Student: The target is a HicB family protein from Solidesulfovibrio magneticus: MKYKDFIGEFEYDAEAKFFHGRVVNIRDTVTFEGASASELEQALTDSVEDYLEFCRDLGREPDKPFSGKFN

The starting antibody Fv is: VH: QVQLVQSGGEVKKPGASVKVSCKASGYTSFNFGISWVRQAPGQGLEWMGWIHFKNGRTNYEQKFQGRVTMTTDTSTGTAYMELRSLTSDDTAVYYCARGYPSNAGGGGEGGMAVWGQGTTVTVSS VL: DIQLTQSPDSLAVSLGERATINCKSSQSLFDSFINKNYLAWYQQKPGQPPKLLIYWASDRLSGVPDRFSGSGSGTDFTLTISSLQAEDVAVYYCQQGYGGTATFGGGTKVDIK

A model of the two together, with the target as the first chain:
């Protein structure tokens, strides 16, 4: 899934009975979670916007997403 | 501009409860979690638990399970931590903190970048 | 149940010299899904909240001086102050955030020798 060129991947956490995700095409760590596909999409959007706002507040440039992913 | 602003200090008797507030100011979304961390005088930092601001999911440190309740009010942007059955061992500064960069984490994941100013709770007979 | 052991408990270092603080975890803090270690380093001065220095084990927070660096992976982590300054006198804490919980190390007090 994708928002503003940020690519999110997710997997199921069986103990929490919830999906957890991360943005995979930046060096910084941005995570999100949800119980459904629509919640995950909204959570990705919210997490990316929060990341961008957080970087602005700290006076640093956010990572620019690229077409690959970091391991 | 973003900050966590906590309620003022409190003095309590043994057996009472305390409820500390933490207002998240300058945020546009609440898809993140708040940790509560305390520090007794002259002691180290002790994590108490975590709550996801938006969905209310909690994770309490085992020591505090049964005595602590964490809640949020998204309409006011405020998180709360209530600690019951206070003893003198609960005398501490109580902090709220938010992790960086994480909206799904618990327990300060990669680190807690934004901290409240602290709330002093004194429990005395 | 992750325990963090900091060493030493206190450290006295001459101005301009290197200070080294170790943090050992009872289990690995590496998460292969995010490819990061769940470890942070904080500085705390009297009467202040902790200040984040290093997150994800080795990433320096913006505004933190270059003399602070974090290293290590898995269970063994190090905070290094390459050239100690007077303003670096403080207590330093490591913190793990693996598995949705957090634990702080016991702290290391750094003083000028």
């Amino acid at each position: 899934m994708k928002y503003k060129d940020f690519i999110g991947e997710f997997e199921y956490d069986a103990e929490a009975k919830f999906f957890h995700g991360r943005v995979v095409n930046i060096r910084d760590t941005v995570t999100f979670e949800g119980a459904s596909a629509s919640e995950l999409e909204q959570a990705l959007t919210d997490s990316v916007e929060d990341y961008l706002e957080f970087c602005r507040d700290l006076g640093r440039e956010p990572d620019k997403p690229f077409s690959g992913k970091f391991n | 501009q973003v900050q966590l602003v906590q309620s003022g200090g409190e003095v309590k008797k043994p057996g009472a409860s305390v409820k500390v507030s933490c207002k998240a100011s300058g945020y546009t979304s609440f898809n993140f979690g708040i940790s509560w961390v305390r520090q007794a005088p002259g002691q180290g930092l002790e994590w108490m638990g975590w709550i996801h601001f938006k969905n209310g999911r909690t994770n309490y440190e085992q020591k505090f399970q049964g005595r602590v309740t964490m809640t949020t009010d998204t309409s006011t942007g405020t998180a709360y931590m209530e600690l019951r059955s206070l003893t003198s061992d609960d005398t501490a500064v109580y902090y709220c903190a938010r992790g960086y960069p994480s909206n799904a984490g618990g327990g300060g994941e990669g680190g807690m970048a934004v901290w409240g100013q602290g709330t002093t709770v004194t429990v005395s007979s | 149940d992750i325990q963090l052991t900091q060493s030493p408990d206190s450290l006295a270092v001459s101005l301009g010299e290197r200070a080294t603080i170790n943090c050992k975890s009872s289990q690995s803090l590496f998460d292969s899904f995010i490819n990061k270690n769940y470890l942070a380093w904080y500085q705390q001065k009297p009467g202040q909240p902790p200040k984040l220095l290093i997150y994800w084990a080795s990433d320096r927070l913006s505004g933190v001086p270059d003399r602070f660096s974090g290293s290590g992976s898995g269970t063994d982590f190090t905070l290094t102050i390459s050239s100690l300054q007077a303003e670096d006198v403080a207590v330093y804490y490591c913190q793990q955030g693996y598995g949705g919980t957090a634990t702080f190390g016991g702290g290391t007090k750094v003083d000028i020798k």

Tutor: Every structure and outcome here is a computed prediction, untested by experiment.

Student: Numbering each chain sequentially, with H: for heavy, L: for light and no prefix for the target, what does H:Y100V do?

Tutor: H:Y100, in CDR-H3, lies against F54 and L58 and hydrogen-bonds to R60. The mutant comes out ahead in the prediction and becomes the current lead. Valine gives up those interactions and only grazes F54, so the contacts don't explain the gain.

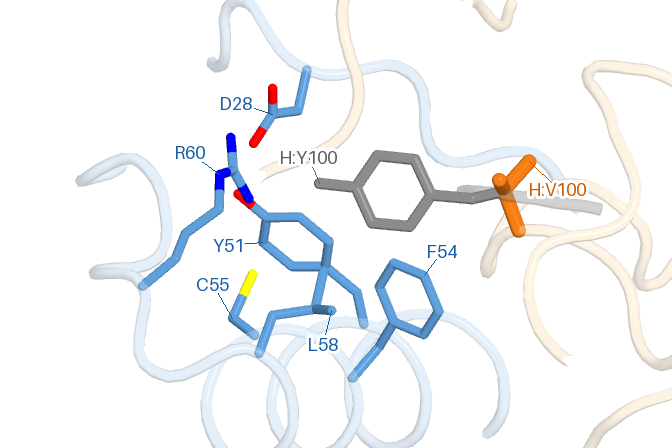
H:Y100V near F54, L58 and R60, with the old side chain gray, the new one orange and target residues blue. Here and below, any dashes link polar atoms that lie close in one sampled model; the text follows the consensus of the predictions, so the two can differ.

Student: What about H:P101F, next door?

Tutor: The proline rests against Y51 and F54 on a target helix. Phenylalanine comes out ahead, so it is carried forward. Its ring keeps both partners and reaches D28, V30 and C55, probably filling a largely hydrophobic patch that proline is too small to cover. Elsewhere, H:N55 gains a hydrogen bond to E33 and H:R57 meets F18, while L:K36 leaves T29.

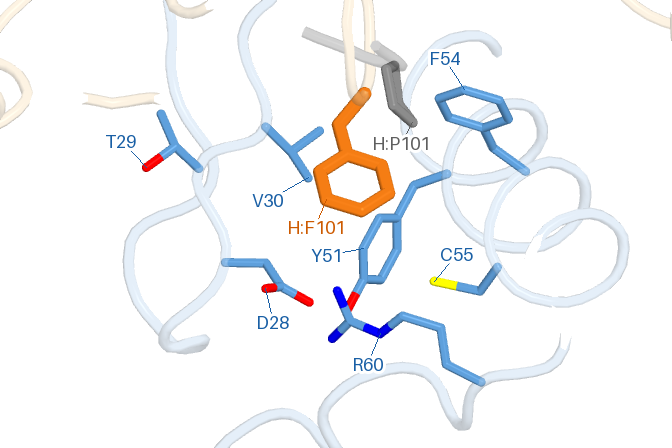
H:P101F with D28, V30, Y51, F54 and C55.

Student: How does H:S29V/H:N55T/H:S102G fare?

Tutor: H:S29 brushes D46, H:N55 hydrogen-bonds to E33, and H:S102 to S47. The prediction puts this mutant about level with the current lead, which stays. Valine touches E49 and D50 and bonds to E53 through its backbone, while the glycine backbone bonds to T31, S47 and D50. However, threonine lets go of E33, as does the H:G105 backbone. Gains and losses may cancel.

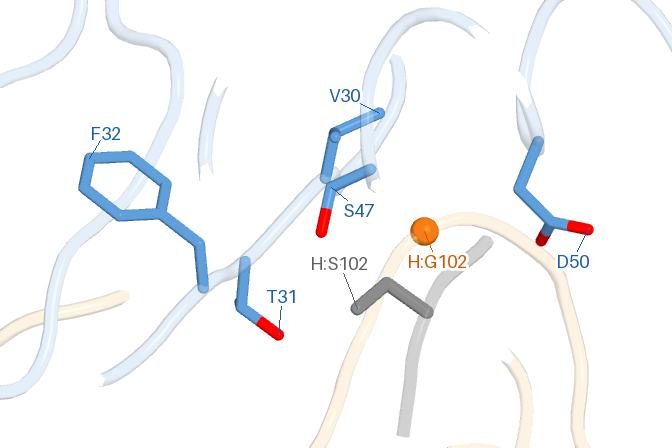
H:S102G with T31, S47 and D50.

Student: And H:F32K?

Tutor: H:F32, in CDR-H1, has no lasting contact with the target. This swap comes out far behind and is dropped. Lysine does form a salt bridge with D50, but H:R57 loses F18, H:F101 loses C55, and H:G105 loses its bond to E33. In this setting, replacing the ring may unsettle the neighboring loops by more than the charge pair repays.

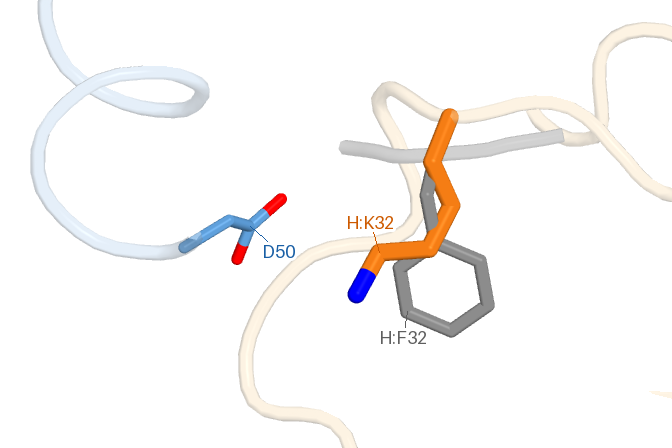
H:F32K beside D50.

Student: What happens with L:Y98S?

Tutor: This CDR-L3 tyrosine doesn't engage the target. The result is essentially a tie, and the swap isn't kept. Serine makes no contact either, which suggests the position matters little to the interface, although H:F101 picks up a backbone hydrogen bond with T31.

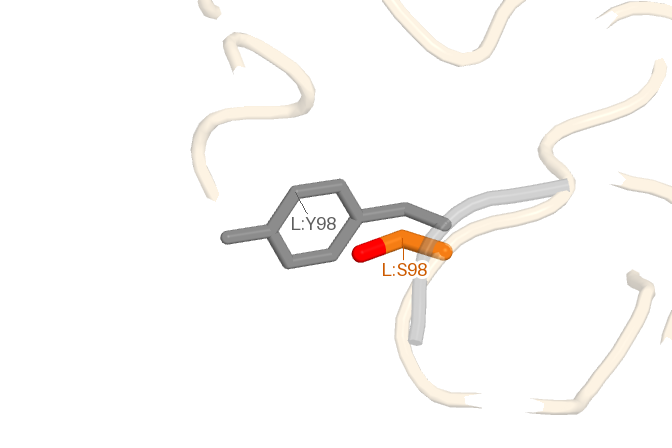
L:Y98S, with no target residue near enough to draw.

Student: What of H:H52Q/L:N35G/L:L61F?

Tutor: H:H52 sits against E33, L:N35 has no stable partner in the current lead, and L:L61 touches L58. Together the swaps come out ahead in the prediction, and all are adopted. Glutamine only skims E33, glycine stays clear of the target, and phenylalanine keeps the contact with L58. The H:V2 backbone gains a hydrogen bond to D57, while those from H:E109 to T31 and L:S62 to L58 go. A larger hydrophobic group may suit L58, but no swap can be credited individually.

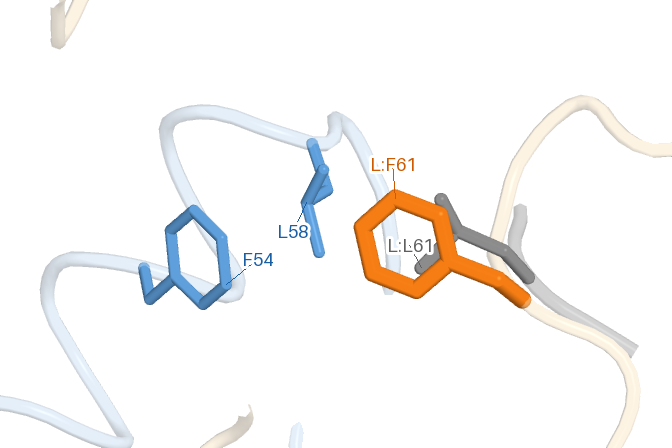
L:L61F with F54 and L58.

Student: Does H:T28R change anything?

Tutor: H:T28 hydrogen-bonds to E53 with both its backbone and its side chain. Arginine comes out neither ahead nor behind, so threonine stays. The backbone bond survives, but the new side chain lies against E53 without forming a salt bridge, and H:V2 loses its bond to D57. A nearby opposite charge is apparently no guarantee of a gain.

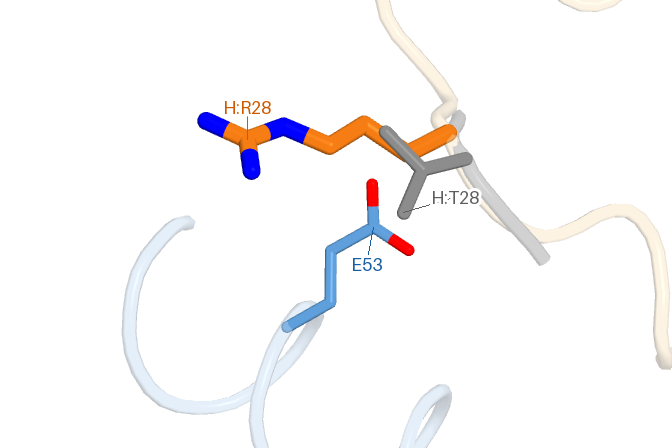
H:T28R beside E53.

Student: How about H:R98Y?

Tutor: H:R98, at the base of CDR-H3, makes a salt bridge with D50. The prediction leaves the mutant far behind, and it is discarded. Tyrosine finds no lasting partner, and H:T28 and H:N31 lose hydrogen bonds to E53 and S47. New contacts from H:V100 and H:N103 don't compensate. The arginine's charge likely anchors the binder to this acidic helix.

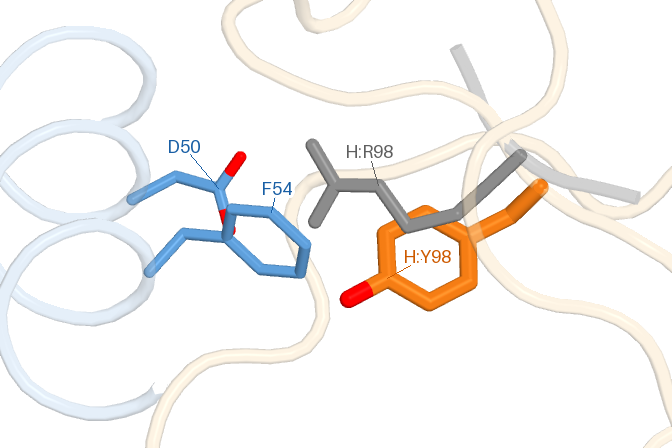
H:R98Y with D50 and F54.

Student: And the framework swap L:Y55F?

Tutor: L:Y55 makes only glancing contact with R60. The two designs come out about even, and the current lead stands. Without the hydroxyl that faint contact disappears, so it was probably contributing little.

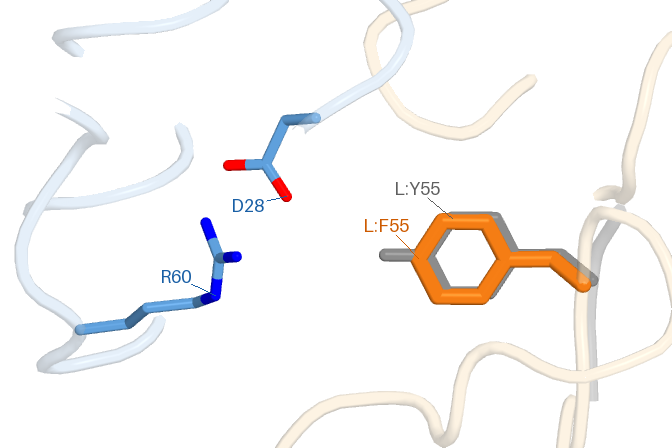
L:Y55F near D28 and R60.

Student: What does H:F32K/L:L29V give?

Tutor: In the current lead, H:F32 just brushes D50, and L:L29 is out of contact with the target. This pair comes out ahead, and both swaps are carried forward. Lysine lies against D50 and forms a salt bridge with it, valine touches no target residue, and H:N103 gains a hydrogen bond to the T31 backbone.

Student: Why does that differ from H:F32K alone?

Tutor: The salt bridge appears both times, so it can't explain the difference. This time the contacts with F18, C55 and E33 survive. Either L:L29V or the H:H52Q/L:N35G/L:L61F swaps adopted in between may help the loops accommodate lysine, but these mutants can't tell us which.

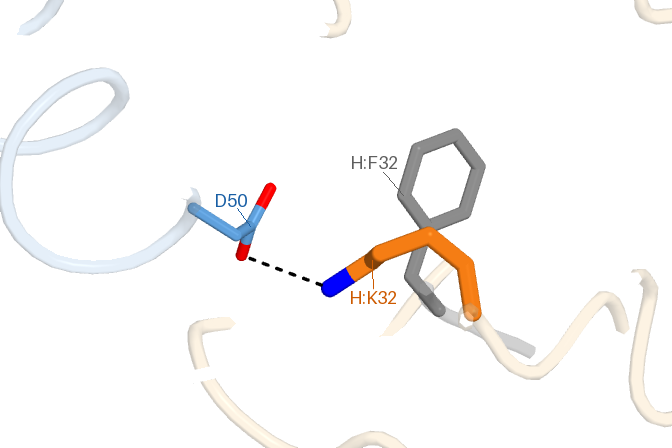
H:F32K next to D50.

Student: What about H:N103F?

Tutor: H:N103 hydrogen-bonds to T31 through backbone and side chain, and also bonds to S47. Phenylalanine comes out behind and isn't retained. It keeps a backbone bond to T31 and touches E33, but the rest of the network goes, and neighboring H:A104 comes away from T31 and F32. A small polar side chain seems to suit this strand edge better than a ring that can't supply those bonds.

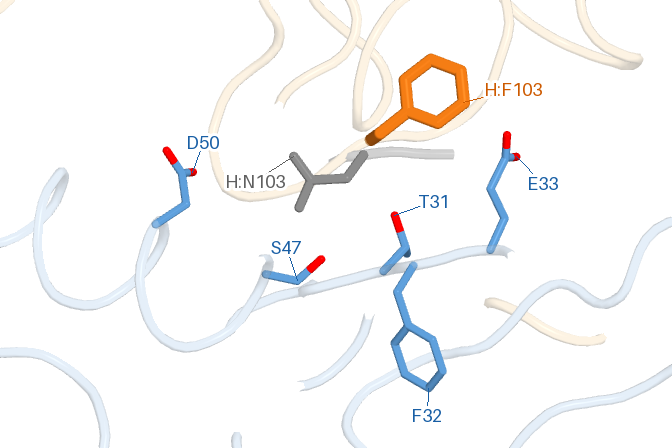
H:N103F with T31, F32, E33 and S47.

Student: And H:R57W?

Tutor: H:R57, in CDR-H2, leans on F18 and forms a salt bridge with E33. In the prediction this mutant falls behind, so arginine remains. Tryptophan keeps F18 and reaches A35, but the salt bridge is gone, as are hydrogen bonds from H:N55 to E33 and H:N103 to T31. Arginine probably fits because it offers both a surface for the ring and a charge for the glutamate.

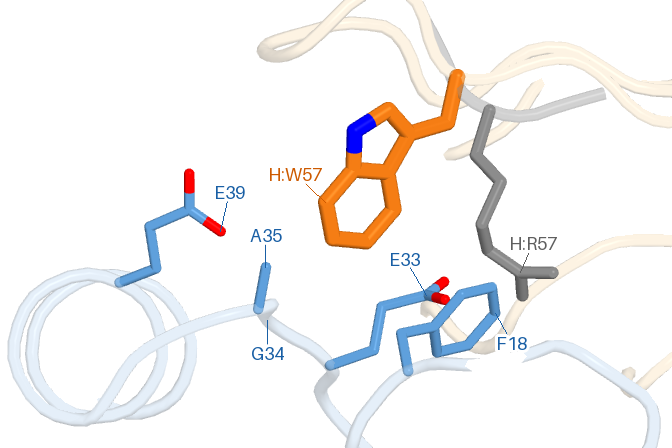
H:R57W with F18, E33 and A35.

Student: Where does H:R98M/H:F101R/L:W56E land?

Tutor: H:R98 pairs with D50 and touches F54, H:F101 occupies the patch around V30, Y51 and F54, and L:W56 rests on T29. The mutant comes out a long way behind and is set aside. Methionine makes no stable contact, the new arginine shifts to T29 and T31, and glutamate hydrogen-bonds to T29. H:Y27 and H:S29 now bond to D50, evidently without making up the loss. Giving up both the salt bridge and the hydrophobic packing is a plausible cause, though the swaps can't be separated.

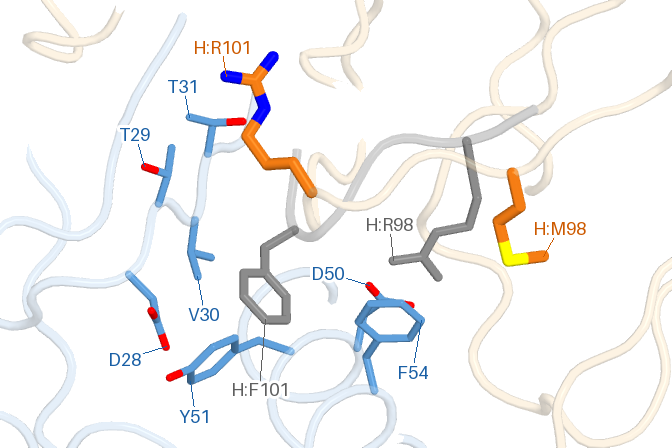
H:F101R and H:R98M with T29, T31, D50, Y51 and F54.

Student: How does L:F30Y/L:D59E do?

Tutor: Neither original residue holds any contact with the target. The prediction shows no real change, and neither swap is kept. Tyrosine stays unengaged, while glutamate brings its negative charge near D28. L:K36 gains hydrogen bonds to T29 and the R27 backbone, perhaps offsetting that repulsion.

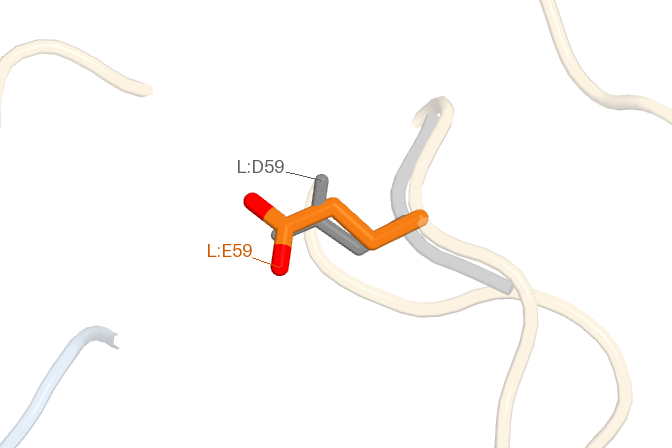
L:D59E, with no target residue within drawing range.

Student: What happens with H:G26R/H:F101Y?

Tutor: H:G26 lightly touches E53, and H:F101 contacts D28, V30, Y51, F54 and C55. This combination comes out far behind the current lead, which is unchanged. Arginine forms salt bridges with E53 and D57, and tyrosine keeps the ring's partners except D28. However, H:T28 loses its backbone bond to E53, H:N55 loses E33, and H:R98 loses F54. The hydroxyl may fit the hydrophobic patch poorly, or replacing a flexible glycine may distort CDR-H1. Either or both could be responsible.

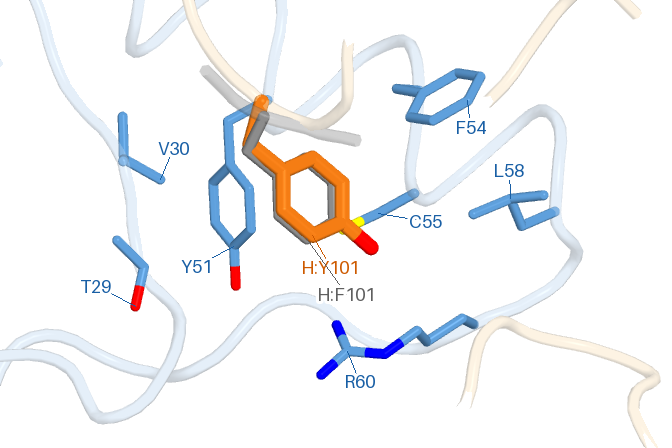
H:F101Y with V30, Y51, F54 and C55.

Student: And L:F33Y?

Tutor: L:F33, in CDR-L1, lies across the strand residues F10, E11, H20, G21 and R22, with a backbone hydrogen bond to R22. Tyrosine comes out roughly level, so phenylalanine stays. The new ring keeps E11 and R22 and bonds to the E9 backbone, but gives up F10, H20 and G21. It looks like an even trade of packing for a hydrogen bond.

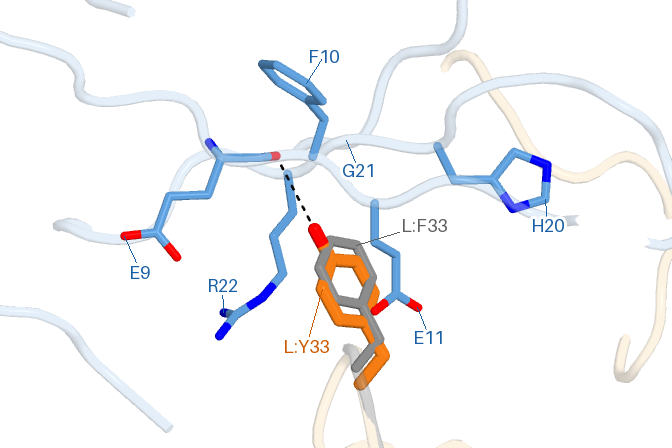
L:F33Y with E9, F10, E11, H20, G21 and R22.

Student: Which design is best overall?

Tutor: The one carrying H:F32K/H:H52Q/H:Y100V/H:P101F/L:L29V/L:N35G/L:L61F. It comes out far ahead of the start in the prediction, with a confidently modelled interface.

Its sequence is: VH: QVQLVQSGGEVKKPGASVKVSCKASGYTSFNKGISWVRQAPGQGLEWMGWIQFKNGRTNYEQKFQGRVTMTTDTSTGTAYMELRSLTSDDTAVYYCARGVFSNAGGGGEGGMAVWGQGTTVTVSS VL: DIQLTQSPDSLAVSLGERATINCKSSQSVFDSFIGKNYLAWYQQKPGQPPKLLIYWASDRFSGVPDRFSGSGSGTDFTLTISSLQAEDVAVYYCQQGYGGTATFGGGTKVDIK

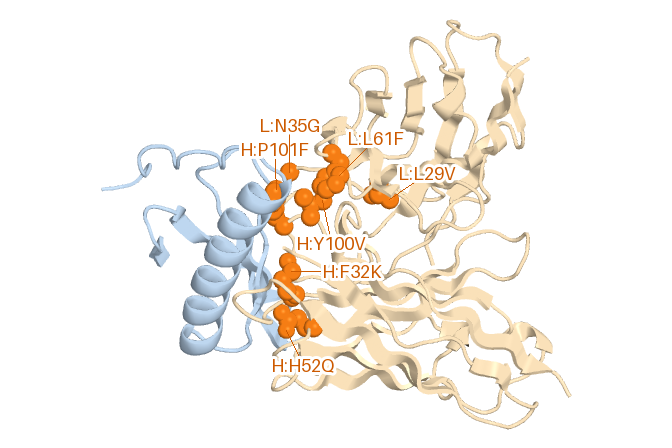
The final complex, with the target pale blue, the binder pale orange and side chains that differ from the start as orange spheres.

Student: So what does this target want from a binder?

Tutor: The predictions favor phenylalanine at H:101, against V30, Y51, F54 and C55, with valine preferred to tyrosine at H:100. In the best design, L:F61 adds hydrophobic cover over F54 and L58, and L:F33 lies across the strands, where tyrosine does about as well.

They also favor positive charges at particular acidic residues: H:R98 at D50, and H:R57 at E33, where it also meets F18. H:K54 pairs with D46, though no mutant tests it. H:K32 can join in at D50, but its outcome depends on the other swaps present. At H:103, a small polar side chain that bonds to T31 and S47 is preferred.

The swaps to avoid are aromatic replacements for H:R98, H:R57 or H:N103. More polar residues at H:101 are suspect too, though they appear only alongside other swaps. Be wary of adding a salt bridge at the expense of existing contacts, since mutants that do so can come out far behind in the prediction.